# Substitutions in a minibinder against a Desulfovibrionaceae TPR repeat-containing protein

The target was a TPR repeat-containing protein from Desulfovibrionaceae.

Target sequence: MSGELTNARKKLATIPSLLKQQKAMPAVQAAYDAVLIMLKGGLMKAEREEFQELIDSTVHILNSDKKLREDYPLIINYAPGEEKALLETLREILQELQKNVSAGAQQLLAAMEKRKREQLEKGQALIEENNISEAQKLFNALIKEFKDDTELRAEIADKFIKSGLYNEALEYLEDALKNDPNAIFLYNRIGIVLRKMKDFEAAEKYYLRALKINNKDEYLYFNTGRLYYDWKKWDRMAKAAQKALSINPNFAEAEKMLKFAQKKMG

Starting minibinder sequence: MTEEEMWEKVLNYAEQLLMTIHSSSGVEWSEELVKKYKEKFRKLYSLSPGEYLEKSQELLEEFREELRRRK

Backbone model:
């Protein structure tokens, strides 16, 4: 009990500094905690009167804080003996502040996503204007801002793929793979690019690396089958389709692939 | 406002949550614990804005669990 009373005094003492730092939610929480400790009882009359004076001073400080008044415009009312009502008012303020903090964070994150989308579209437009140097400058700056965003790097590569700029796409995909070596979708993207470049042996190496990570992915085997279709390796195409079907017997596209490969074999 | 300024504002929101949770926990105040988790939140913001909500909830629960162990 004594240690909790000391803690309550310390909490009240932190409120002016927290408000100066524009940290209203911890400040109001500290006031709430102090009032709650007082209400649990065990105080001598002199101690209760001391805390009531500190609480009254604290309520004045809270009502005078400009930032808090913007977020919660209603005046906090308090007189000695009204601690239960004060506790409820402080709880309501905390709920409103928590809601505002959560909404604010979500709005900023949405703005960041919107900016990322806008920069991706701007880079796409530069590619379409054949201004590849400026597109890469913009994309590289964007990657620097979101340095650990593997999906962003793959999206940038997709912009180059759509325009037939496979060497550029491969550079961004290799960078993405360095950032996330176990991301299966990157191996699939790299495989597609290398197939477009007719580097079938390199594409096979990347698909085989992906299969070491997950050898039960029917789509990996199917994509390997598409590699063998492009490479005209009909026996390997049939084997890849068979593996995809062994994992998912209802994989209609793999069944069509198997039938096609078997017909080509003879 | 720059992306860095936006991230710092989101981090300030996370810091306010950490301080509020710690204050209400009944555990002796540790500035170092709040700073430790603030840095963990900073790493979330540089990774992906789209994954923030799930990973931030996991990190807040990790923080609550550490406070429980200190009671």
């Amino acid at each position: 009990m004594s240690g909790e009373l000391t803690n309550a005094r310390k909490k009240l003492a932190t409120i002016p500094s927290l408000l100066k730092q524009q940290k209203a939610m911890p400040a109001v929480q500290a006031a709430y905690d102090a009032v709650l400790i007082m209400l649990k009882g065990g105080l001598m009359k002199a101690e209760r009167e001391e805390f009531q004076e500190l609480i009254d001073s604290t309520v004045h400080i809270l009502n005078s804080d400009k930032k808090l008044r913007e977020d919660y415009p209603l005046i906090i009312n308090y007189a000695p003996g009204e601690e239960k009502a004060l506790l409820e008012t402080l709880r309501e303020i905390l709920q409103e502040l928590q809601k505002n903090v959560s909404a604010g964070a979500q709005q900023l994150l949405a703005a960041m996503e919107k900016r990322k989308r806008e920069q991706l579209e701007k880079g796409q437009a530069l590619i379409e204007e054949n201004n590849i140097s400026e597109a890469q400058k913009l994309f590289n700056a964007l990657i620097k801002e979101f340095k650990d965003d593997t999906e962003l790097r793959a999206e940038i590569a997709d912009k180059f793929i759509k325009s037939g700029l496979y060497n550029e796409a491969l550079e961004y995909l290799e960078d993405a793979l360095k950032n996330d070596p176990n991301a299966i979708f990157l191996y699939n993207r790299i495989g597609i690019v290398l197939r477009k470049m007719k580097d079938f042996e390199a594409a096979e190496k990347y698909y085989l690396r992906a299969l070491k990570i997950n050898n039960k992915d029917e789509y990996l085997y199917f994509n390997t089958g598409r590699l063998y279709y492009d490479w005209k390796k009909w026996d390997r195409m049939a084997k890849a389709a068979q593996k995809a079907l062994s994992i998912n017997p209802n994989f209609a596209e793999a069944e069509k692939m198997l039938k096609f490969a078997q017909k080509k074999m003879g | 406002m720059t992306e860095e300024e936006m991230w710092e504002k989101v981090l300030n929101y996370a810091e306010q949550l950490l301080m509020t949770i710690h204050s209400s926990s009944g555990v002796e105040w540790s500035e170092e614990l709040v700073k430790k988790y603030k840095e963990k939140f900073r790493k979330l913001y540089s990774l992906s804005p789209g994954e923030y909500l799930e990973k931030s909830q996991e990190l807040l629960e990790e923080f609550r669990e550490e406070l429980r162990r200190r009671k």

All structures and binding outcomes described here were computed, and none was measured.

## 1. Leu17 to Phe

Substituting binder Leu17 to Phe, in the first helix, raised predicted affinity sharply. Leucine had touched only target Met25, whereas phenylalanine kept that contact and also reached target Gln98 and Val101. The larger ring probably filled space between two target helices and buried more nonpolar surface. This variant became the current lead.

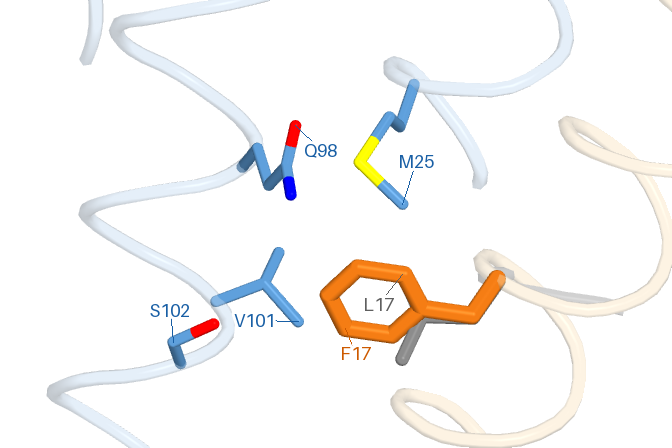
Binder Leu17 to Phe, with the old side chain in gray, the new one in orange and target Met25, Gln98, Val101 and Ser102 in blue. These views use one predicted model apiece and draw its polar contacts as dashes; the text goes by what most predictions agree on, which may be fewer bonds.

## 2. Thr20 to Leu and Leu47 to Glu

With binder Thr20 to Leu in the first helix and Leu47 to Glu in a loop, predicted affinity fell steeply. Leu20 stayed against target Gln29 but exchanged Met25 for Gln98, and nearby binder Ser23 lost its side-chain hydrogen bonds to target Lys11 and Asp33. Binder Leu47 had made no stable contact, while Glu47 lay near the like charge of target Asp180. Either crowding or repulsion could have contributed, and neither substitution was kept.

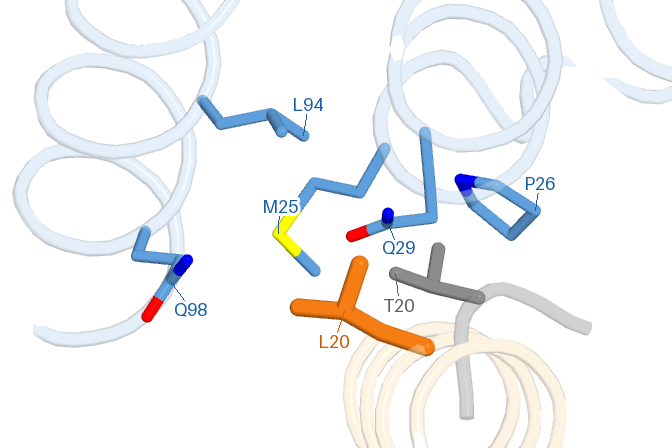
Binder Thr20 to Leu, with target Met25, Gln29 and Gln98.

## 3. Glu3 to Lys and Glu15 to Asp

Two substitutions in the binder's first helix, Glu3 to Lys and Glu15 to Asp, put predicted affinity far below that of the current lead. Position 3 still rested against target Glu145, and Asp15 preserved the salt bridge to target Lys23. Aspartate has a shorter reach than glutamate, but the contacts did not explain the loss.

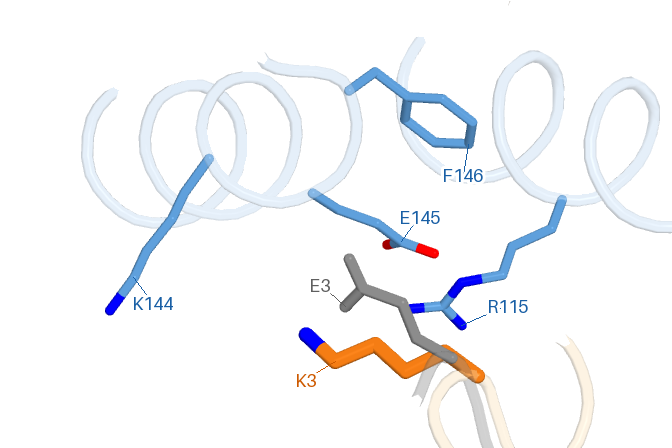
Binder Glu3 to Lys, with target Arg115, Lys144, Glu145 and Phe146.

## 4. Thr20 to Phe and Pro49 to Phe

Combining binder Thr20 to Phe with Pro49 to Phe, in the third helix, caused a large fall in predicted affinity. In the current lead, Thr20 met target Met25 and Gln29, and Pro49 met target Leu109 and Glu113. The variant could not be placed reliably on the target, so a poor fit of either bulky ring remained conjecture.

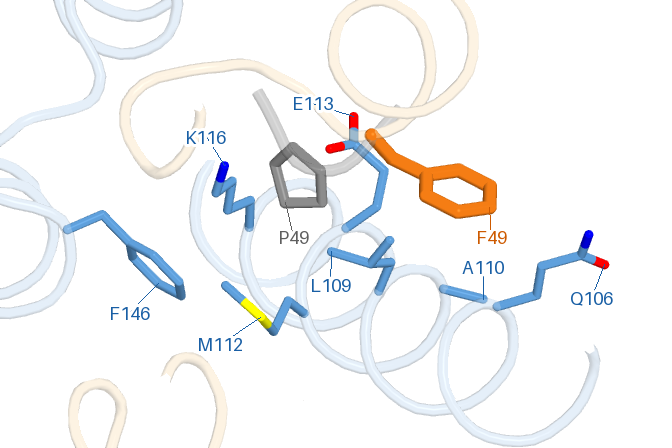
Binder Pro49 to Phe, with target Leu109, Met112 and Glu113.

## 5. Met1 to Phe and Pro49 to Val

When binder Met1 to Phe was paired with Pro49 to Val, predicted affinity fell. Met1, at the start of the chain, had grazed target Leu108, and Phe1 found no lasting partner. Val49 retained target Leu109 and added Gln106 and Ala110 but lost Glu113. These new contacts brought no net benefit, and the pair was discarded.

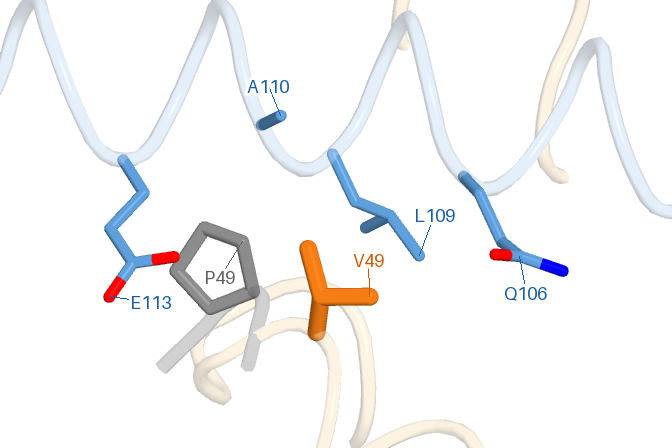
Binder Pro49 to Val, with the old binder overlaid on the new pose, beside target Gln106, Leu109, Ala110 and Glu113.

## 6. Glu3 to Asp and Glu15 to Phe

Binder Glu3 to Asp together with Glu15 to Phe lowered predicted affinity greatly. The glutamates had contacted target Glu145 and Lys23, respectively, and no dependable binding arrangement emerged for their replacements. Phenylalanine cannot form a salt bridge with lysine, which offered a plausible cause, although the shorter side chain at position 3 could also have mattered.

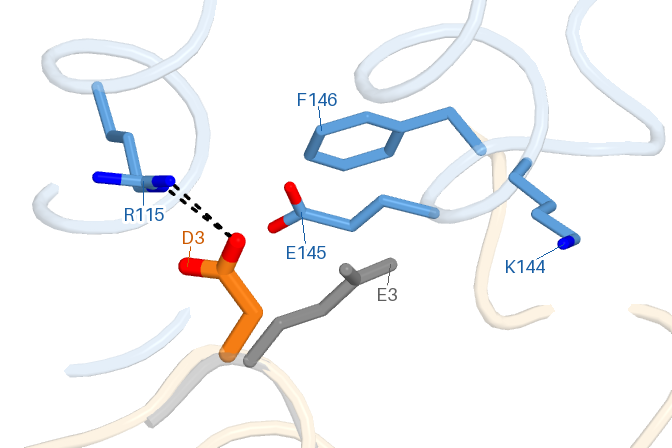
Binder Glu3 to Asp, with target Arg115, Glu145 and Phe146.

## 7. Glu3 to His and Thr20 to Gln

The variant carrying binder Glu3 to His and Thr20 to Gln showed a steep drop in predicted affinity. His3 stayed against target Glu145, hydrogen-bonded to its backbone and reached target Met112 and Phe146. Gln20 kept threonine's contacts and added hydrogen bonds to target Gln29 and Gln98. These apparent gains left the result unexplained, though burying polar groups can cost more in lost hydration than their new bonds repay.

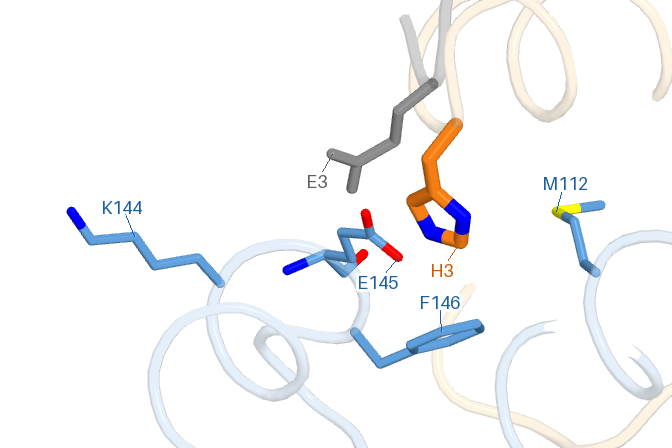
Binder Glu3 to His, with target Met112, Glu145 and Phe146.

## 8. Val10 to Phe

Changing binder Val10 to Phe, in the first helix, reduced predicted affinity. Both side chains lay against target Leu108. Elsewhere, binder Tyr45 gained contact with target Met112, and binder Pro49 lost target Leu109. The ring found no new partner and may have displaced the surrounding packing, so valine stayed in the current lead.

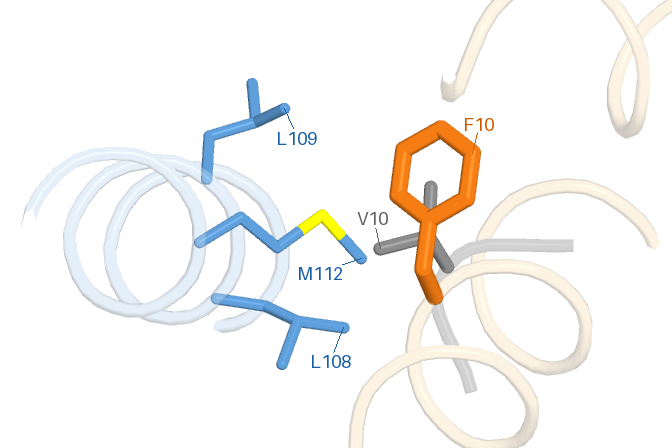
Binder Val10 to Phe, with target Leu108, Leu109 and Met112.

## 9. Thr20 to Tyr and Ser46 to Lys

After binder Thr20 to Tyr and, in the second helix, Ser46 to Lys, predicted affinity fell sharply. Tyr20 kept target Met25 and Gln29 and extended to Leu94, but binder Ser23 again lost its side-chain hydrogen bonds. Ser46 had brushed target Phe146, Asp148 and Asp149, and Lys46 brushed only Asp149. The repeated losses with larger residues at position 20 suggested limited room there, although each had come with a second substitution.

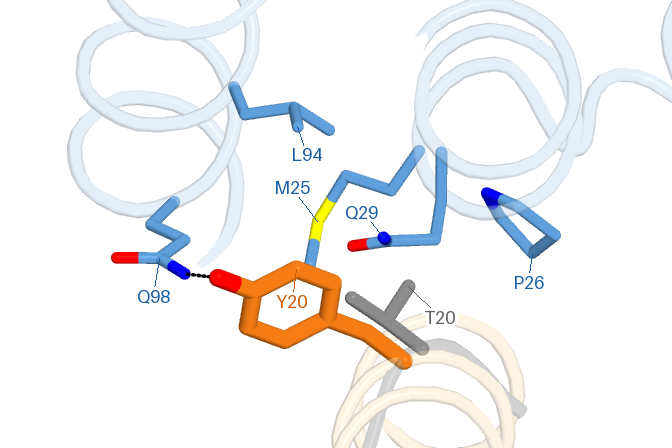
Binder Thr20 to Tyr, with target Met25, Gln29 and Leu94.

## 10. Glu3 to Lys and Lys9 to Val

Binder Glu3 to Lys with Lys9 to Val, both in the first helix, left predicted affinity about the same. Lys3 kept target Glu145 and added Met112 and Phe146, while Val9 touched target Leu108 as lysine had. Tolerance of Lys3 here pointed to Asp15 as the likelier liability in variant 3, unless Val9 had masked a cost. The current lead was retained.

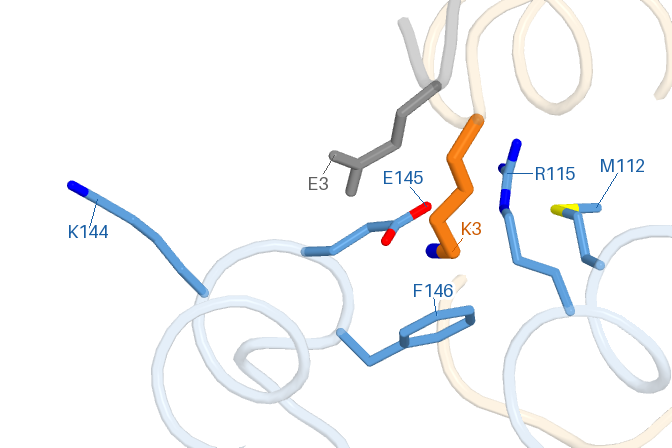
Binder Glu3 to Lys, with target Met112, Arg115, Glu145 and Phe146.

## 11. Ser24 to Ala and Tyr52 to Val

With binder Ser24 to Ala in the first helix and Tyr52 to Val in the third, predicted affinity rose. Ser24 had rested against target Gln29 and Tyr52 against target Leu109. Their replacements only skimmed those residues, with Ala24 also grazing target Asp33. Meanwhile, binder Trp7 gained packing and a hydrogen bond with target Glu145, binder Val10 reached target Met112, and binder Pro49 lost target Leu109.

The smaller side chains may have let the first helix settle more favorably, and alanine's preference for helices may have helped. Their effects could not be separated, and both were carried forward with Phe17 as the current lead.

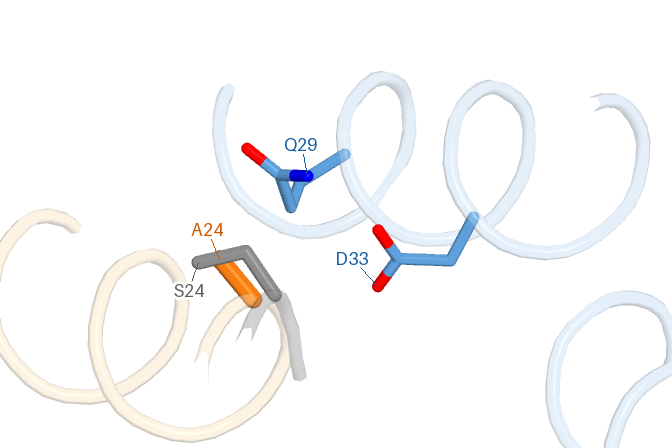
Binder Ser24 to Ala, with target Gln29 and Asp33.

## 12. Lys9 to Glu

Substituting binder Lys9 to Glu made no appreciable difference to predicted affinity. Glu9 maintained the contact with target Leu108, although binder Asn12 lost its hydrogen bond to the backbone of target Gln21 and binder Met19 lost target Leu18. The leucine probably needed only some aliphatic surface, which lysine, valine and glutamate all supply. The substitution was not adopted.

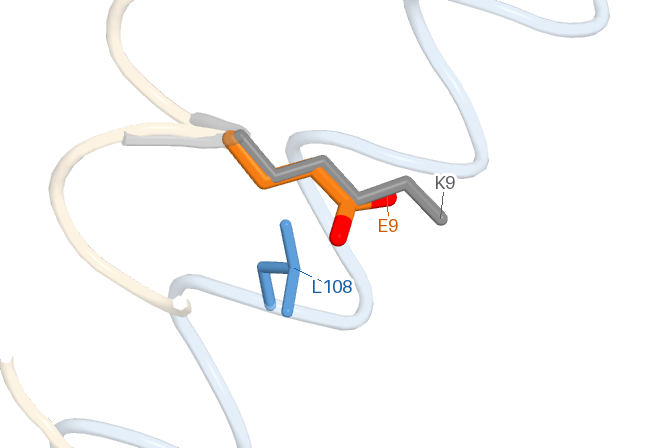
Binder Lys9 to Glu, with target Leu108.

## 13. Gln16 to Phe and Met19 to Ile

Binder Gln16 to Phe and Met19 to Ile, a turn apart in the first helix, together lowered predicted affinity. Gln16 had hydrogen-bonded to the backbone of target Gln22, Ala24 and Met25. Phe16 touched target Lys23, Pro26 and Val101 but could make none of those bonds. Ile19 kept target Lys23 and Pro26 while losing Leu18. Binder Asn12 also lost its hydrogen bond, and binder Thr20 parted from target Met25. Leaving the target backbone without a polar partner was a plausible cost, but neither substitution was tested alone.

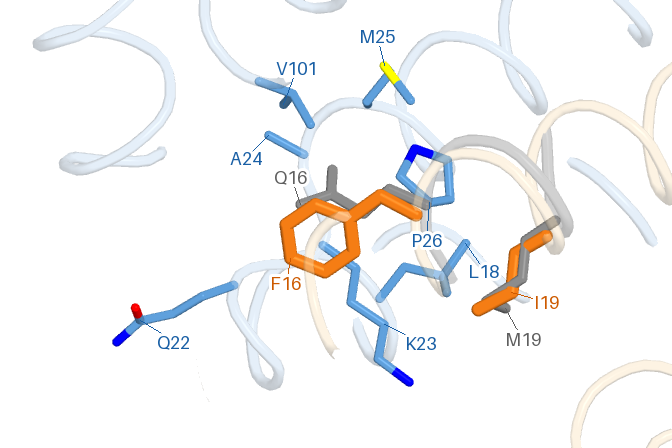
Binder Gln16 to Phe and Met19 to Ile, with target Leu18, Gln22 through Pro26, and Val101.

## 14. Asn12 to Glu and Glu39 to Phe

Pairing binder Asn12 to Glu in the first helix with Glu39 to Phe in the second brought predicted affinity down. Asn12 had bonded to the backbone of target Gln21 and touched Lys23, whereas Glu12 held no persistent contact. Neither residue at position 39 steadily engaged the target. Binder Trp7 and Val10 lost the contacts gained in variant 11, while binder Pro49 and Val52 settled against target Leu109. Because the Asn12 bond had vanished without penalty in variant 12, this wider shift may have mattered more.

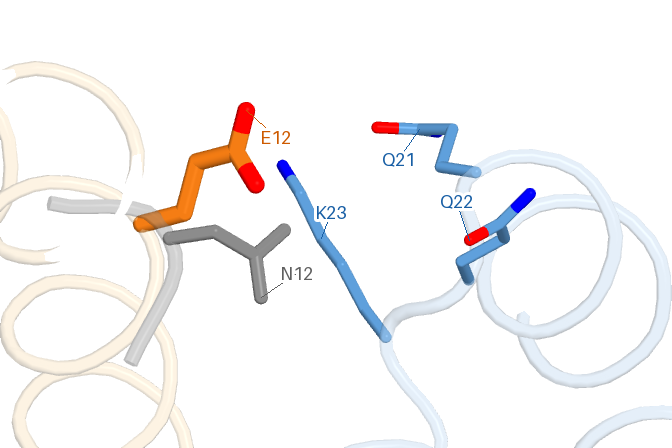
Binder Asn12 to Glu, with target Gln21, Gln22 and Lys23.

## 15. Ser23 to Met

On changing binder Ser23 to Met, late in the first helix, predicted affinity held roughly steady. Hydrogen bonds to target Lys11 and Asp33 gave way to packing against target Pro26 and Gln29. Binder Leu47 gained target Asp148, and binder Val10 lost target Met112. Packing apparently offset the missing bonds, so their loss alone might not have explained variants 2 and 9. The current lead kept serine.

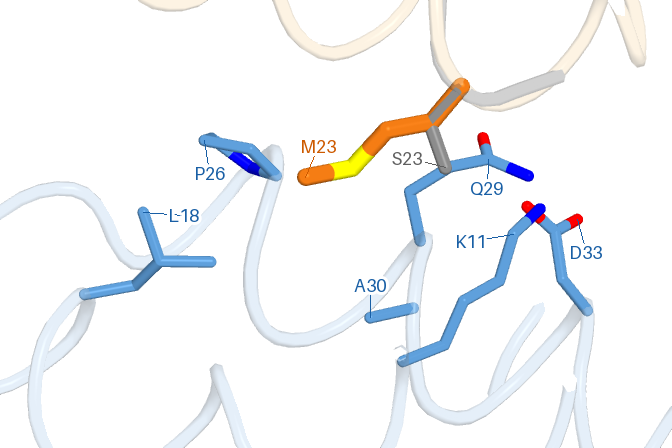
Binder Ser23 to Met, with target Lys11, Pro26, Gln29 and Asp33.

## 16. Phe17 to Trp and Ala24 to Leu

Binder Phe17 to Trp combined with Ala24 to Leu produced a large fall in predicted affinity. In the current lead, Phe17 sat among target Met25, Gln98, Val101 and Ser102, and Ala24 lightly touched target Gln29 and Asp33. The variant's placement was too uncertain to assign contacts. Both side chains had grown, and either might have exceeded the available space.

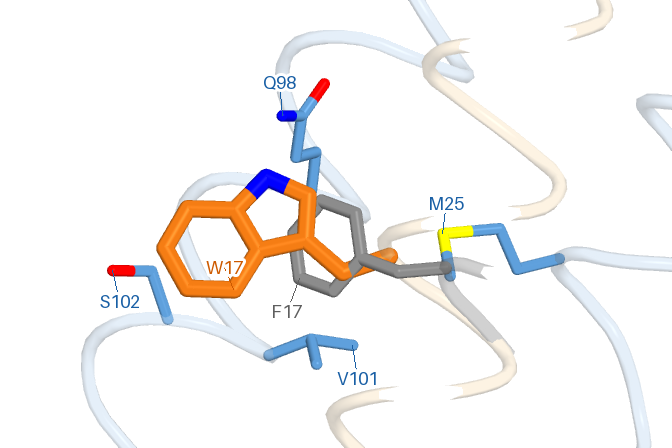
Binder Phe17 to Trp, with target Met25, Gln98, Val101 and Ser102.

## Final design and target preferences

Variant 11 was the best design overall. It carried Leu17 to Phe, Ser24 to Ala and Tyr52 to Val, and its predicted affinity was far above that of the starting design, with a confidently modelled interface.

Final minibinder sequence: MTEEEMWEKVLNYAEQFLMTIHSASGVEWSEELVKKYKEKFRKLYSLSPGEVLEKSQELLEEFREELRRRK

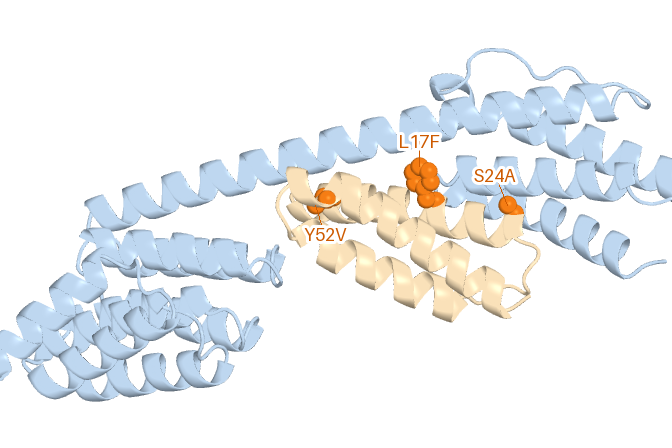
The final complex, with the target in pale blue, the binder in pale orange and side chains that differ from the start as orange spheres.

The predictions favored an interface carried mainly by the binder's first helix. The clearest preference was for phenylalanine over leucine at position 17, spanning target Met25 and Val101. Binder Met6, Trp7, Val10 and Tyr13 covered the target's nonpolar surface from Val101 to Met112, with compact valine preferred to phenylalanine at position 10. Binder positions 9 and 23 tolerated different chemistry.

Paired substitutions gave less certain support to Glu15 opposite target Lys23, a hydrogen-bonding Gln16 and Asn12 against the target backbone, a flexible Met19, and modest side chains at binder positions 20, 24 and 52. The predictions argued against added bulk at positions 10 and 20, against enlarging positions 17 and 24 together, and against aromatic rings in place of the polar residues at 15 and 16.